# Editing a minibinder against an acetyltransferase

Target acetyltransferase: MLQFAPILSIQPTLLAPNVKIFTAAHPLNAEERLNGGESGQPVTIGDNCWIGGGAIINPNVTLGNNVVVASGVVVTKSFGDNVLISGCPTRVIKELK

Starting binder: SPGMPKGMLAFVDLVMEGEVSDELYSVADYEAMLRLVRKNAETPKDYERARALARMVARARRRAQ

A model of the two together, with the target as the first chain:
């Protein structure tokens, strides 16, 4: 699981420069904590991925293995394995294999 | 082979086969891909990928002008 800021070295997955990964929508107020709210909306990126430069990964996104993200896209939802994703909004452009 | 994401290699192969556009990445991304493939190339296919990536870099540079 990738947490805010440190690049997780899940090999061999590479993040190009200026990739931003957001894992939390802070702050949690007292009511949210009392209602069982949790800090952090994790981002998970599998193995063998390439995340293009300048891409933004929103909170609570899971990317599978062999996912290729085009430069500069904003990833707003989860995607499974073996896909090339791009577009606004982000979609599967091609299956890999 | 550690150090080369299989998804990236699959993308390069699709571009080489004409199945997907090479306009999805910036010059900097293609340069990084090329450096990685050159560093880790072991098979004839890897060298073919490196040559294709060099062409992708050249095309991306022209697009950025």

The site combined target strands bearing Val68, Leu84 and Lys94 with loops bearing Asn48, Trp50 and Ser71. The 65-residue binder met it mainly through two helices and the loop between them. All structures and outcomes were computed, by comparing predicted interfaces, rather than measured. Each round edited the best design so far, called the template.

## Round 1: Position 32

Leucine went in place of Ala32, which lay against target Trp50 from the binder's second helix. The variant was predicted to bind more avidly than the starting design, and it became the template. Leu32 kept the Trp50 contact and also reached target Ala16, so the longer side chain probably buried more nonpolar surface.

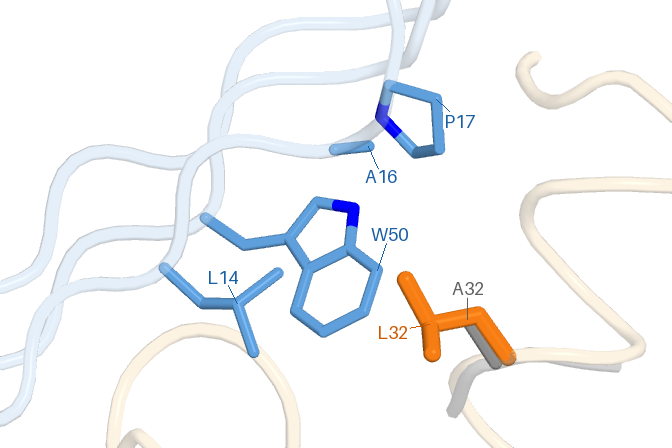
Leucine (orange) in place of Ala32 (gray), with target Leu14, Ala16, Pro17 and Trp50 in blue. These views use one predicted model apiece and draw its polar contacts as dashes; the discussion ignores those that don't recur across predictions.

## Round 2: Position 14

Tryptophan went in place of the binder's Leu14, a first-helix residue that only grazed target Lys94, Glu95 and Leu96. Predicted affinity trailed the template's by a wide margin. Trp14 lay against target Leu84 and Lys94, but binder Val20 and Leu24 lost Leu84, and binder Phe11 lost target Val68. The bulky indole may have crowded out its neighbours.

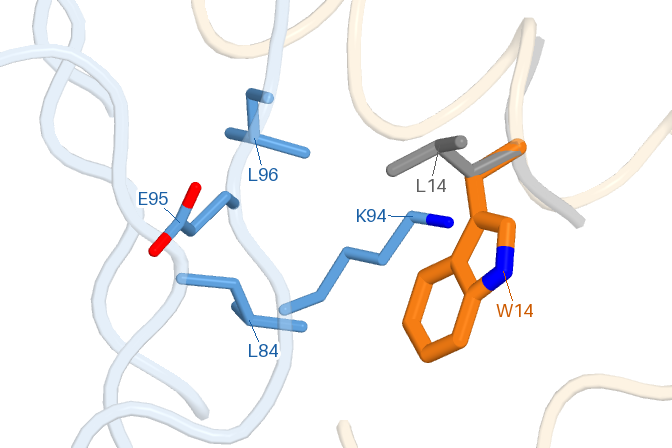
Tryptophan in place of binder Leu14, with target Leu84, Lys94, Glu95 and Leu96.

## Round 3: Positions 7, 10 and 25

In the first helix, alanine went in place of Gly7, whose backbone hydrogen-bonded to that of target Asn48, and arginine in place of Ala10, which touched target Leu96. In the loop, phenylalanine went in place of Tyr25, which sat among target Trp50, Gly52 and Val68 through Ser71 and hydrogen-bonded to the Val69 backbone. Modelled binding was greatly enhanced, and all three edits were carried forward.

Ala7 kept its backbone bond, added another to target Asn66, and touched Asn66 and Val67. Arg10 bonded to the target backbone at Leu96 and Lys97. Phe25 kept the ring's contacts without the hydrogen bond, while binder Phe11 lost target Val68. This round alone could not apportion the credit.

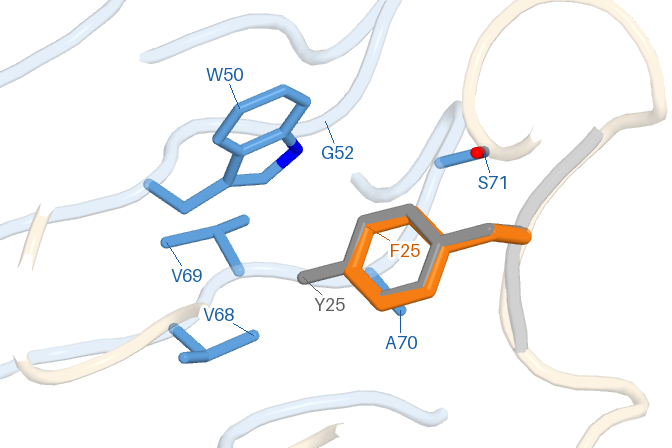
Phenylalanine in place of Tyr25, with target Trp50, Gly52 and Val68 through Ser71.

## Round 4: Positions 14, 25 and 32

The binder received glutamate in place of Leu14, now touching target Lys94; threonine in place of Phe25, between target Trp50 and Val68; and valine in place of Leu32, against target Ala16 and Trp50. Binding was expected to be far weaker than the template's. No reliable bound arrangement emerged, so the loss of nonpolar bulk was only a plausible cause.

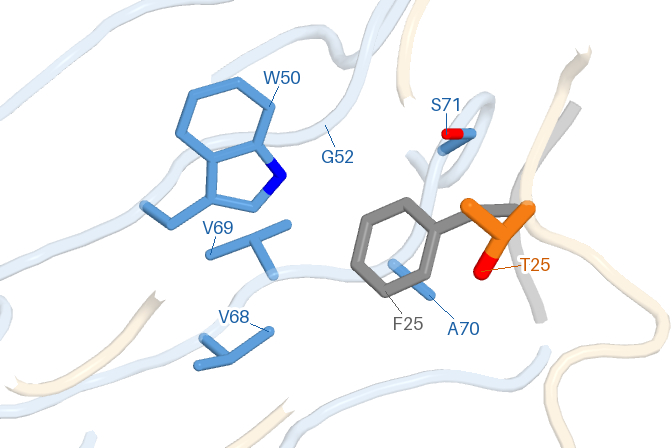
Threonine in place of Phe25, with target Trp50, Gly52 and Val68 through Ser71.

## Round 5: Position 7

Lysine went in place of Ala7, which touched target Asn66 and Val67 and bonded through its backbone to Asn48 and Asn66. The binder was expected to bind less tightly than the template. Lys7 gave up those bonds and reached the backbone of target Leu96 and Lys97, where binder Arg10 lost its own. The lysine apparently competed with the arginine for the same partners.

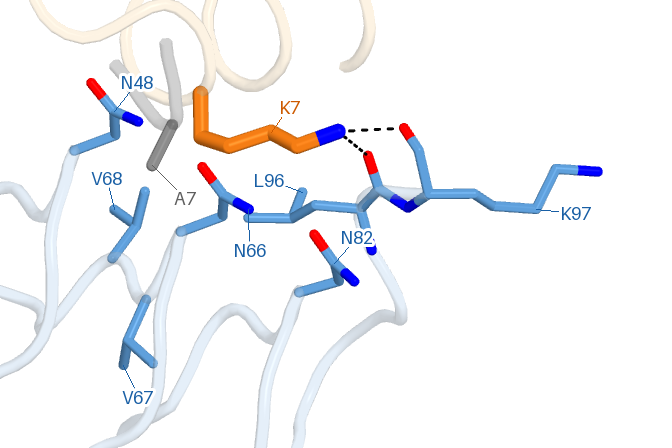
Lysine in place of Ala7, with target Asn48, Asn66, Leu96 and Lys97.

## Round 6: Position 24

Isoleucine went in place of Leu24, a loop residue that touched target Leu84 and shared a backbone hydrogen bond with target Ser71. In a word, the prediction was neutral, and the template stayed. Ile24 kept both interactions and added target Ala70, while binder Val20 lost target Lys94, perhaps an even trade.

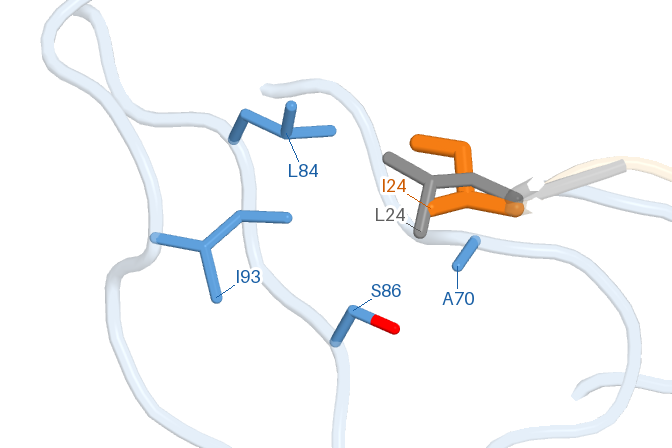
Isoleucine in place of Leu24, with target Ala70, Leu84, Ser86 and Ile93.

## Round 7: Position 14

Tyrosine went in place of binder Leu14, which rested on target Lys94. The variant was predicted to bind about as well as the template and was not kept. Tyr14 touched target Lys94 and Leu96 and bonded to the backbone of Glu95 and Lys97, while binder Ala7 lost its bond to target Asn66. The new bonds may have done little more than replace bonds to water. Unlike tryptophan, this smaller ring left the packing around target Leu84 intact.

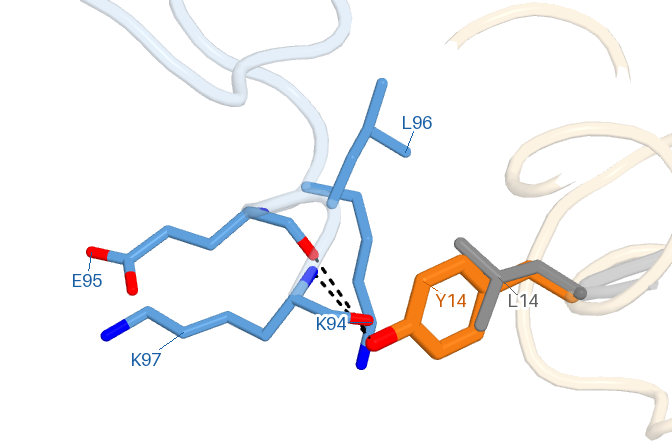
Tyrosine in place of binder Leu14, with target Lys94 through Lys97.

## Round 8: Positions 8, 14 and 36

The binder received proline in place of Met8, which touched target Trp50; isoleucine in place of Leu14, on target Lys94; and asparagine in place of Leu36, which skimmed the target's Leu14 and Trp50. Computed affinity fell far below the template's. The binder could not be placed with confidence. Proline, lacking a backbone amide hydrogen, may have disturbed the first helix, but its effect was not isolated.

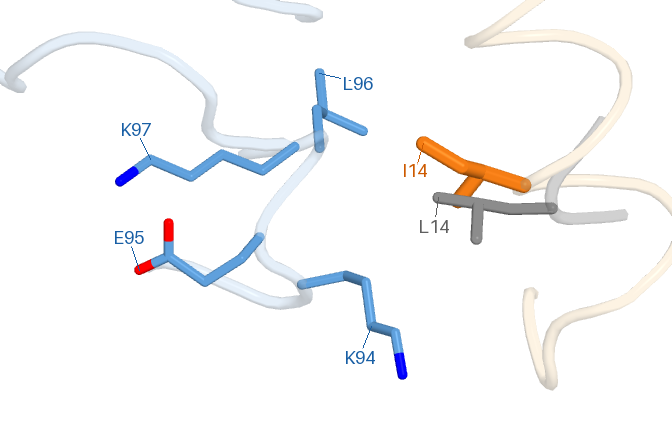
Isoleucine in place of binder Leu14, overlaid on the earlier design's pose, with target Lys94 through Lys97.

## Round 9: Position 33

This round examined tyrosine in place of Met33, which met target Trp50 from the second helix. Modelled binding was diminished relative to the template. Tyr33 still touched Trp50, so the contacts did not explain the decline.

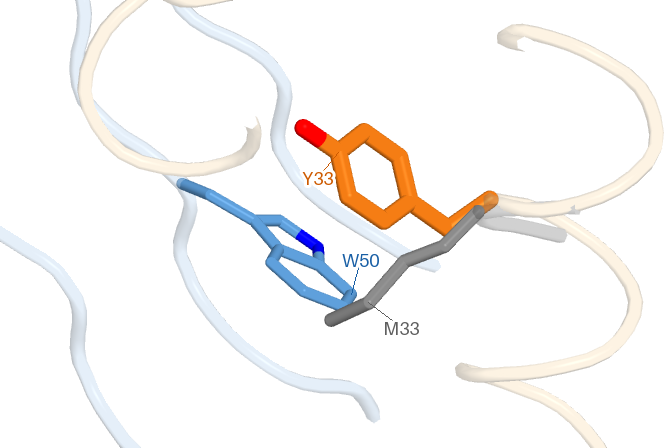
Tyrosine in place of Met33, with target Trp50.

## Round 10: Position 29

Alanine went in place of Asp29, a second-helix residue that touched target Gly52 and hydrogen-bonded to Ser71 and the Gly53 backbone. Expected binding was far weaker than the template's. Ala29 only brushed the target, and new contacts from binder Pro5 and Leu36 to target Leu14 did not compensate. The carboxylate probably anchored the helix to these target loops, which a methyl group could not do.

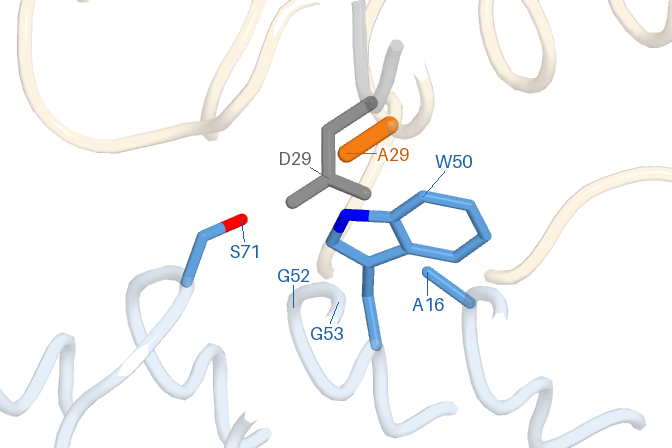
Alanine in place of Asp29, with target Gly52, Gly53 and Ser71.

## Round 11: Positions 7, 10 and 20

Glutamine went in place of Ala7, beside target Asn48, Asn66 and Val67; phenylalanine in place of Arg10, bonded to target Leu96 and Lys97; and tyrosine in place of Val20, a loop residue on target Leu84 and Lys94. The binder was expected to bind much less tightly than the template. No dependable complex was predicted, leaving crowding and lost hydrogen bonds as guesses.

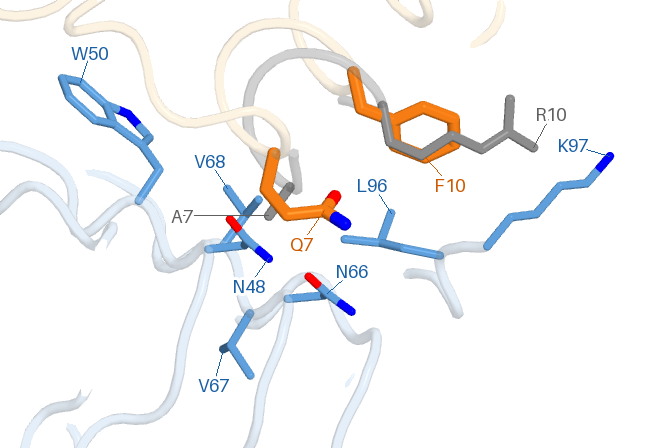
Glutamine in place of Ala7 and phenylalanine in place of Arg10, with target Asn48, Asn66, Leu96 and Lys97.

## Round 12: Positions 6, 11 and 25

In the first helix, serine went in place of Lys6, which touched and bonded to target Asn48, and tyrosine in place of Phe11, on target Leu84. Valine went in place of Phe25, between target Trp50 and Val68. The predicted effect could be summed up as neutral, and the template stayed.

Val25 only grazed target Ser71, but Tyr11 reached target Trp50 and Val68, and Ser6 bonded to target Asn66. Several other contacts shifted too. Tyr11 may have covered some of the surface vacated by the ring at position 25, though no variant tested it alone.

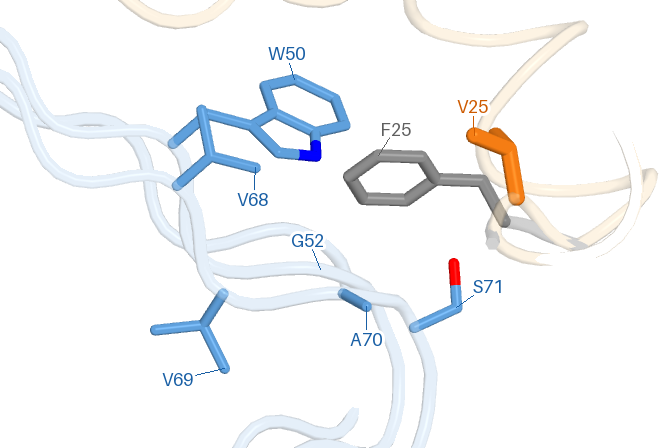
Valine in place of Phe25, with target Trp50, Gly52 and Val68 through Ser71.

## Round 13: Position 7

Threonine went in place of Ala7, whose backbone bonded to target Asn48 and Asn66. The variant was predicted to bind less avidly than the template. Thr7 bonded to the Asn48 backbone, but the original bonds vanished, and binder Pro5 and Lys6 no longer rested against Asn48. A branched side chain was probably too bulky for so close an approach.

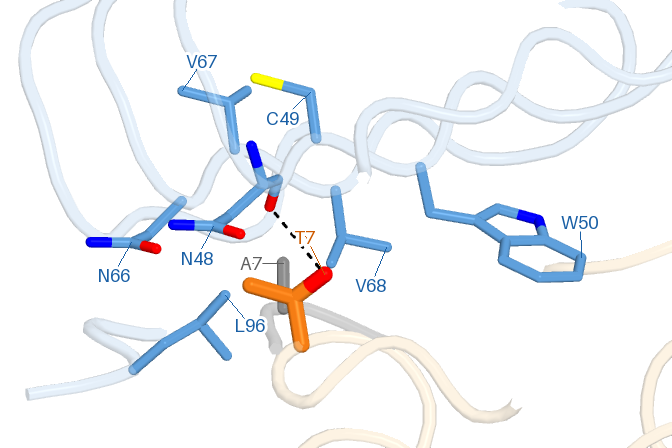
Threonine in place of Ala7, with target Asn48, Asn66 and Val67.

## Round 14: Positions 6, 8 and 24

Asparagine went in place of Lys6, at target Asn48; phenylalanine in place of Met8, at target Trp50; and proline in place of Leu24, at target Ser71 and Leu84. Predicted affinity lagged far behind the template's. Asn6 lost the backbone bond to Asn48, Phe8 still met Trp50, and Pro24 kept the Ser71 bond but exchanged Leu84 for target Ala70. The lost interactions or a stiffened loop could have contributed.

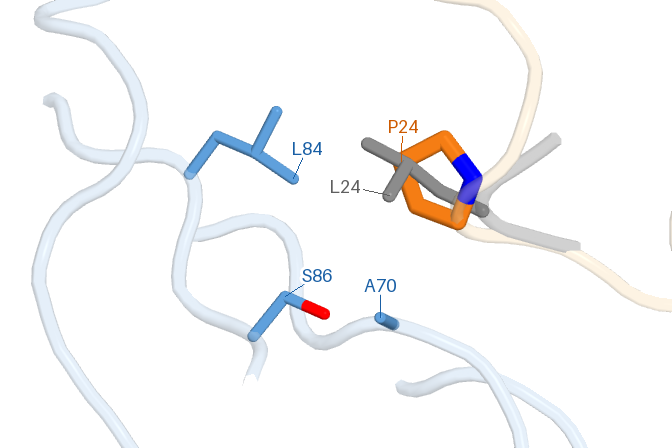
Proline in place of Leu24, with target Ala70, Leu84 and Ser86.

## Round 15: Position 25

This round examined tyrosine in place of Phe25, which lay among target Trp50, Gly52 and Val68 through Ser71. Modelled binding was greatly diminished relative to the template. Tyr25 kept those contacts and regained its bond to the target's Val69 backbone. Burying the hydroxyl may have cost more in lost hydration or fit than the bond repaid. This isolated reversal suggested that phenylalanine had contributed substantially in round 3.

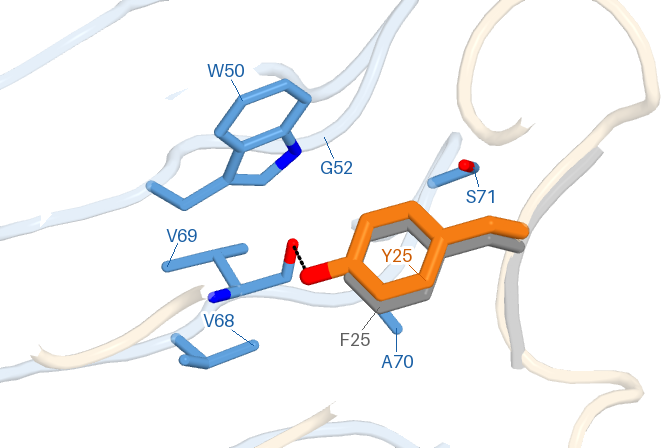
Tyrosine in place of Phe25, with target Trp50, Gly52 and Val68 through Ser71.

## Round 16: Position 19

Glutamine went in place of Glu19, a loop residue that formed a salt bridge with target Lys94. Binding was expected to be on par with the template's, and the edit was not kept. Gln19 hydrogen-bonded to Lys94, suggesting that a neutral polar partner sufficed.

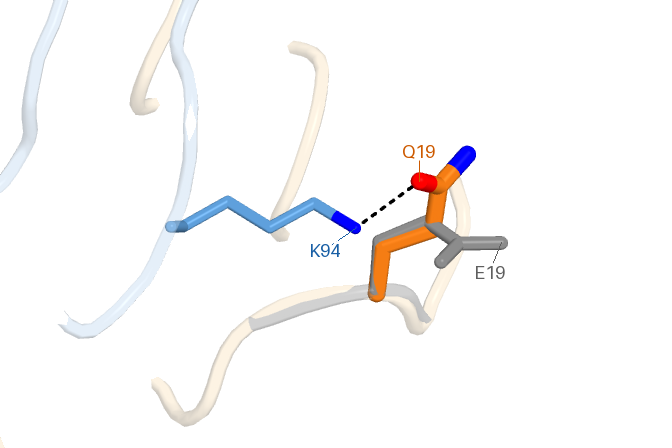
Glutamine in place of Glu19, with target Lys94.

## Round 17: Positions 24, 25 and 29

Phenylalanine went in place of Leu24, at target Ser71 and Leu84; tyrosine in place of Phe25, between target Trp50 and Val68; and alanine in place of Asp29, bonded to target Gly53 and Ser71. The binder was expected to bind far less tightly than the template. Its placement was too uncertain to show contacts. Tyr25 and Ala29 had each been costly alone, so Phe24 could not be judged.

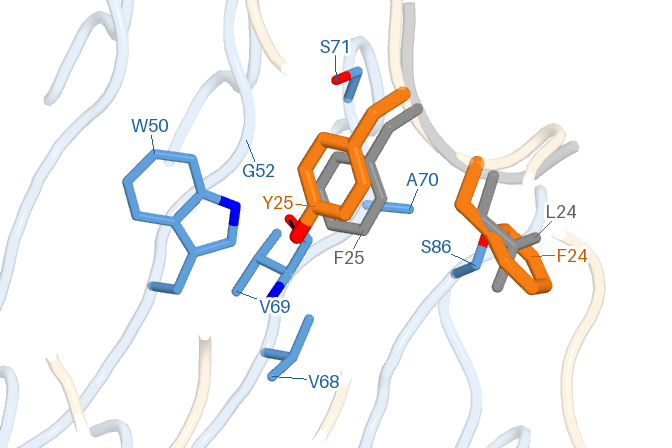
Tyrosine in place of Phe25 and phenylalanine in place of Leu24, with target Trp50, Val68, Ser71 and Ser86.

## What this target wants from a binder

The best design came from round 3. It carried Ala7, Arg10, Phe25 and Leu32 and was predicted to bind far better than the start, with a confidently modelled interface.

Final binder: SPGMPKAMLRFVDLVMEGEVSDELFSVADYELMLRLVRKNAETPKDYERARALARMVARARRRAQ

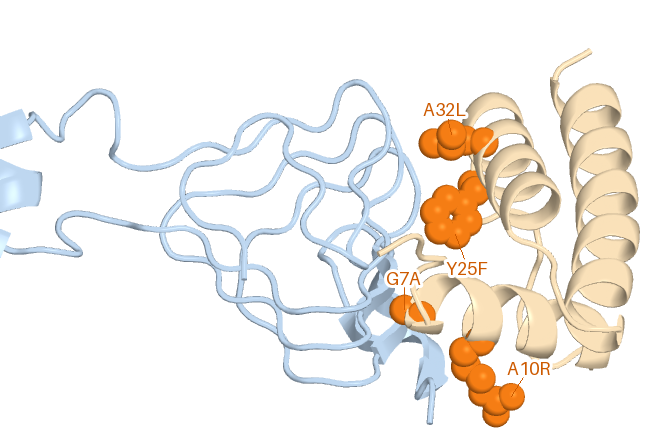
The final complex, with the target pale blue, the binder pale orange and the side chains that differ from the start as orange spheres.

The predictions favored nonpolar cover around target Trp50: phenylalanine at binder position 25, leucine at 32 and methionine at 33. Beside it, they favored aspartate at 29, hydrogen-bonded to target Gly53 and Ser71. Position 7 suited a small residue that let the backbone approach target Asn48 and Asn66. Arg10 reached the target's C-terminal backbone, although its benefit was never isolated.

Binder Phe11, Val20 and Leu24 supplied nonpolar contact with target Leu84. Nearby, the predictions tolerated isoleucine at 24, tyrosine at 14 and glutamine at 19. They disfavored tyrosine at 25 or 33, alanine at 29, lysine or threonine at 7, and tryptophan at 14. An added hydrogen bond was no guarantee of better predicted binding, particularly when it displaced an existing one or put a polar group into a nonpolar patch.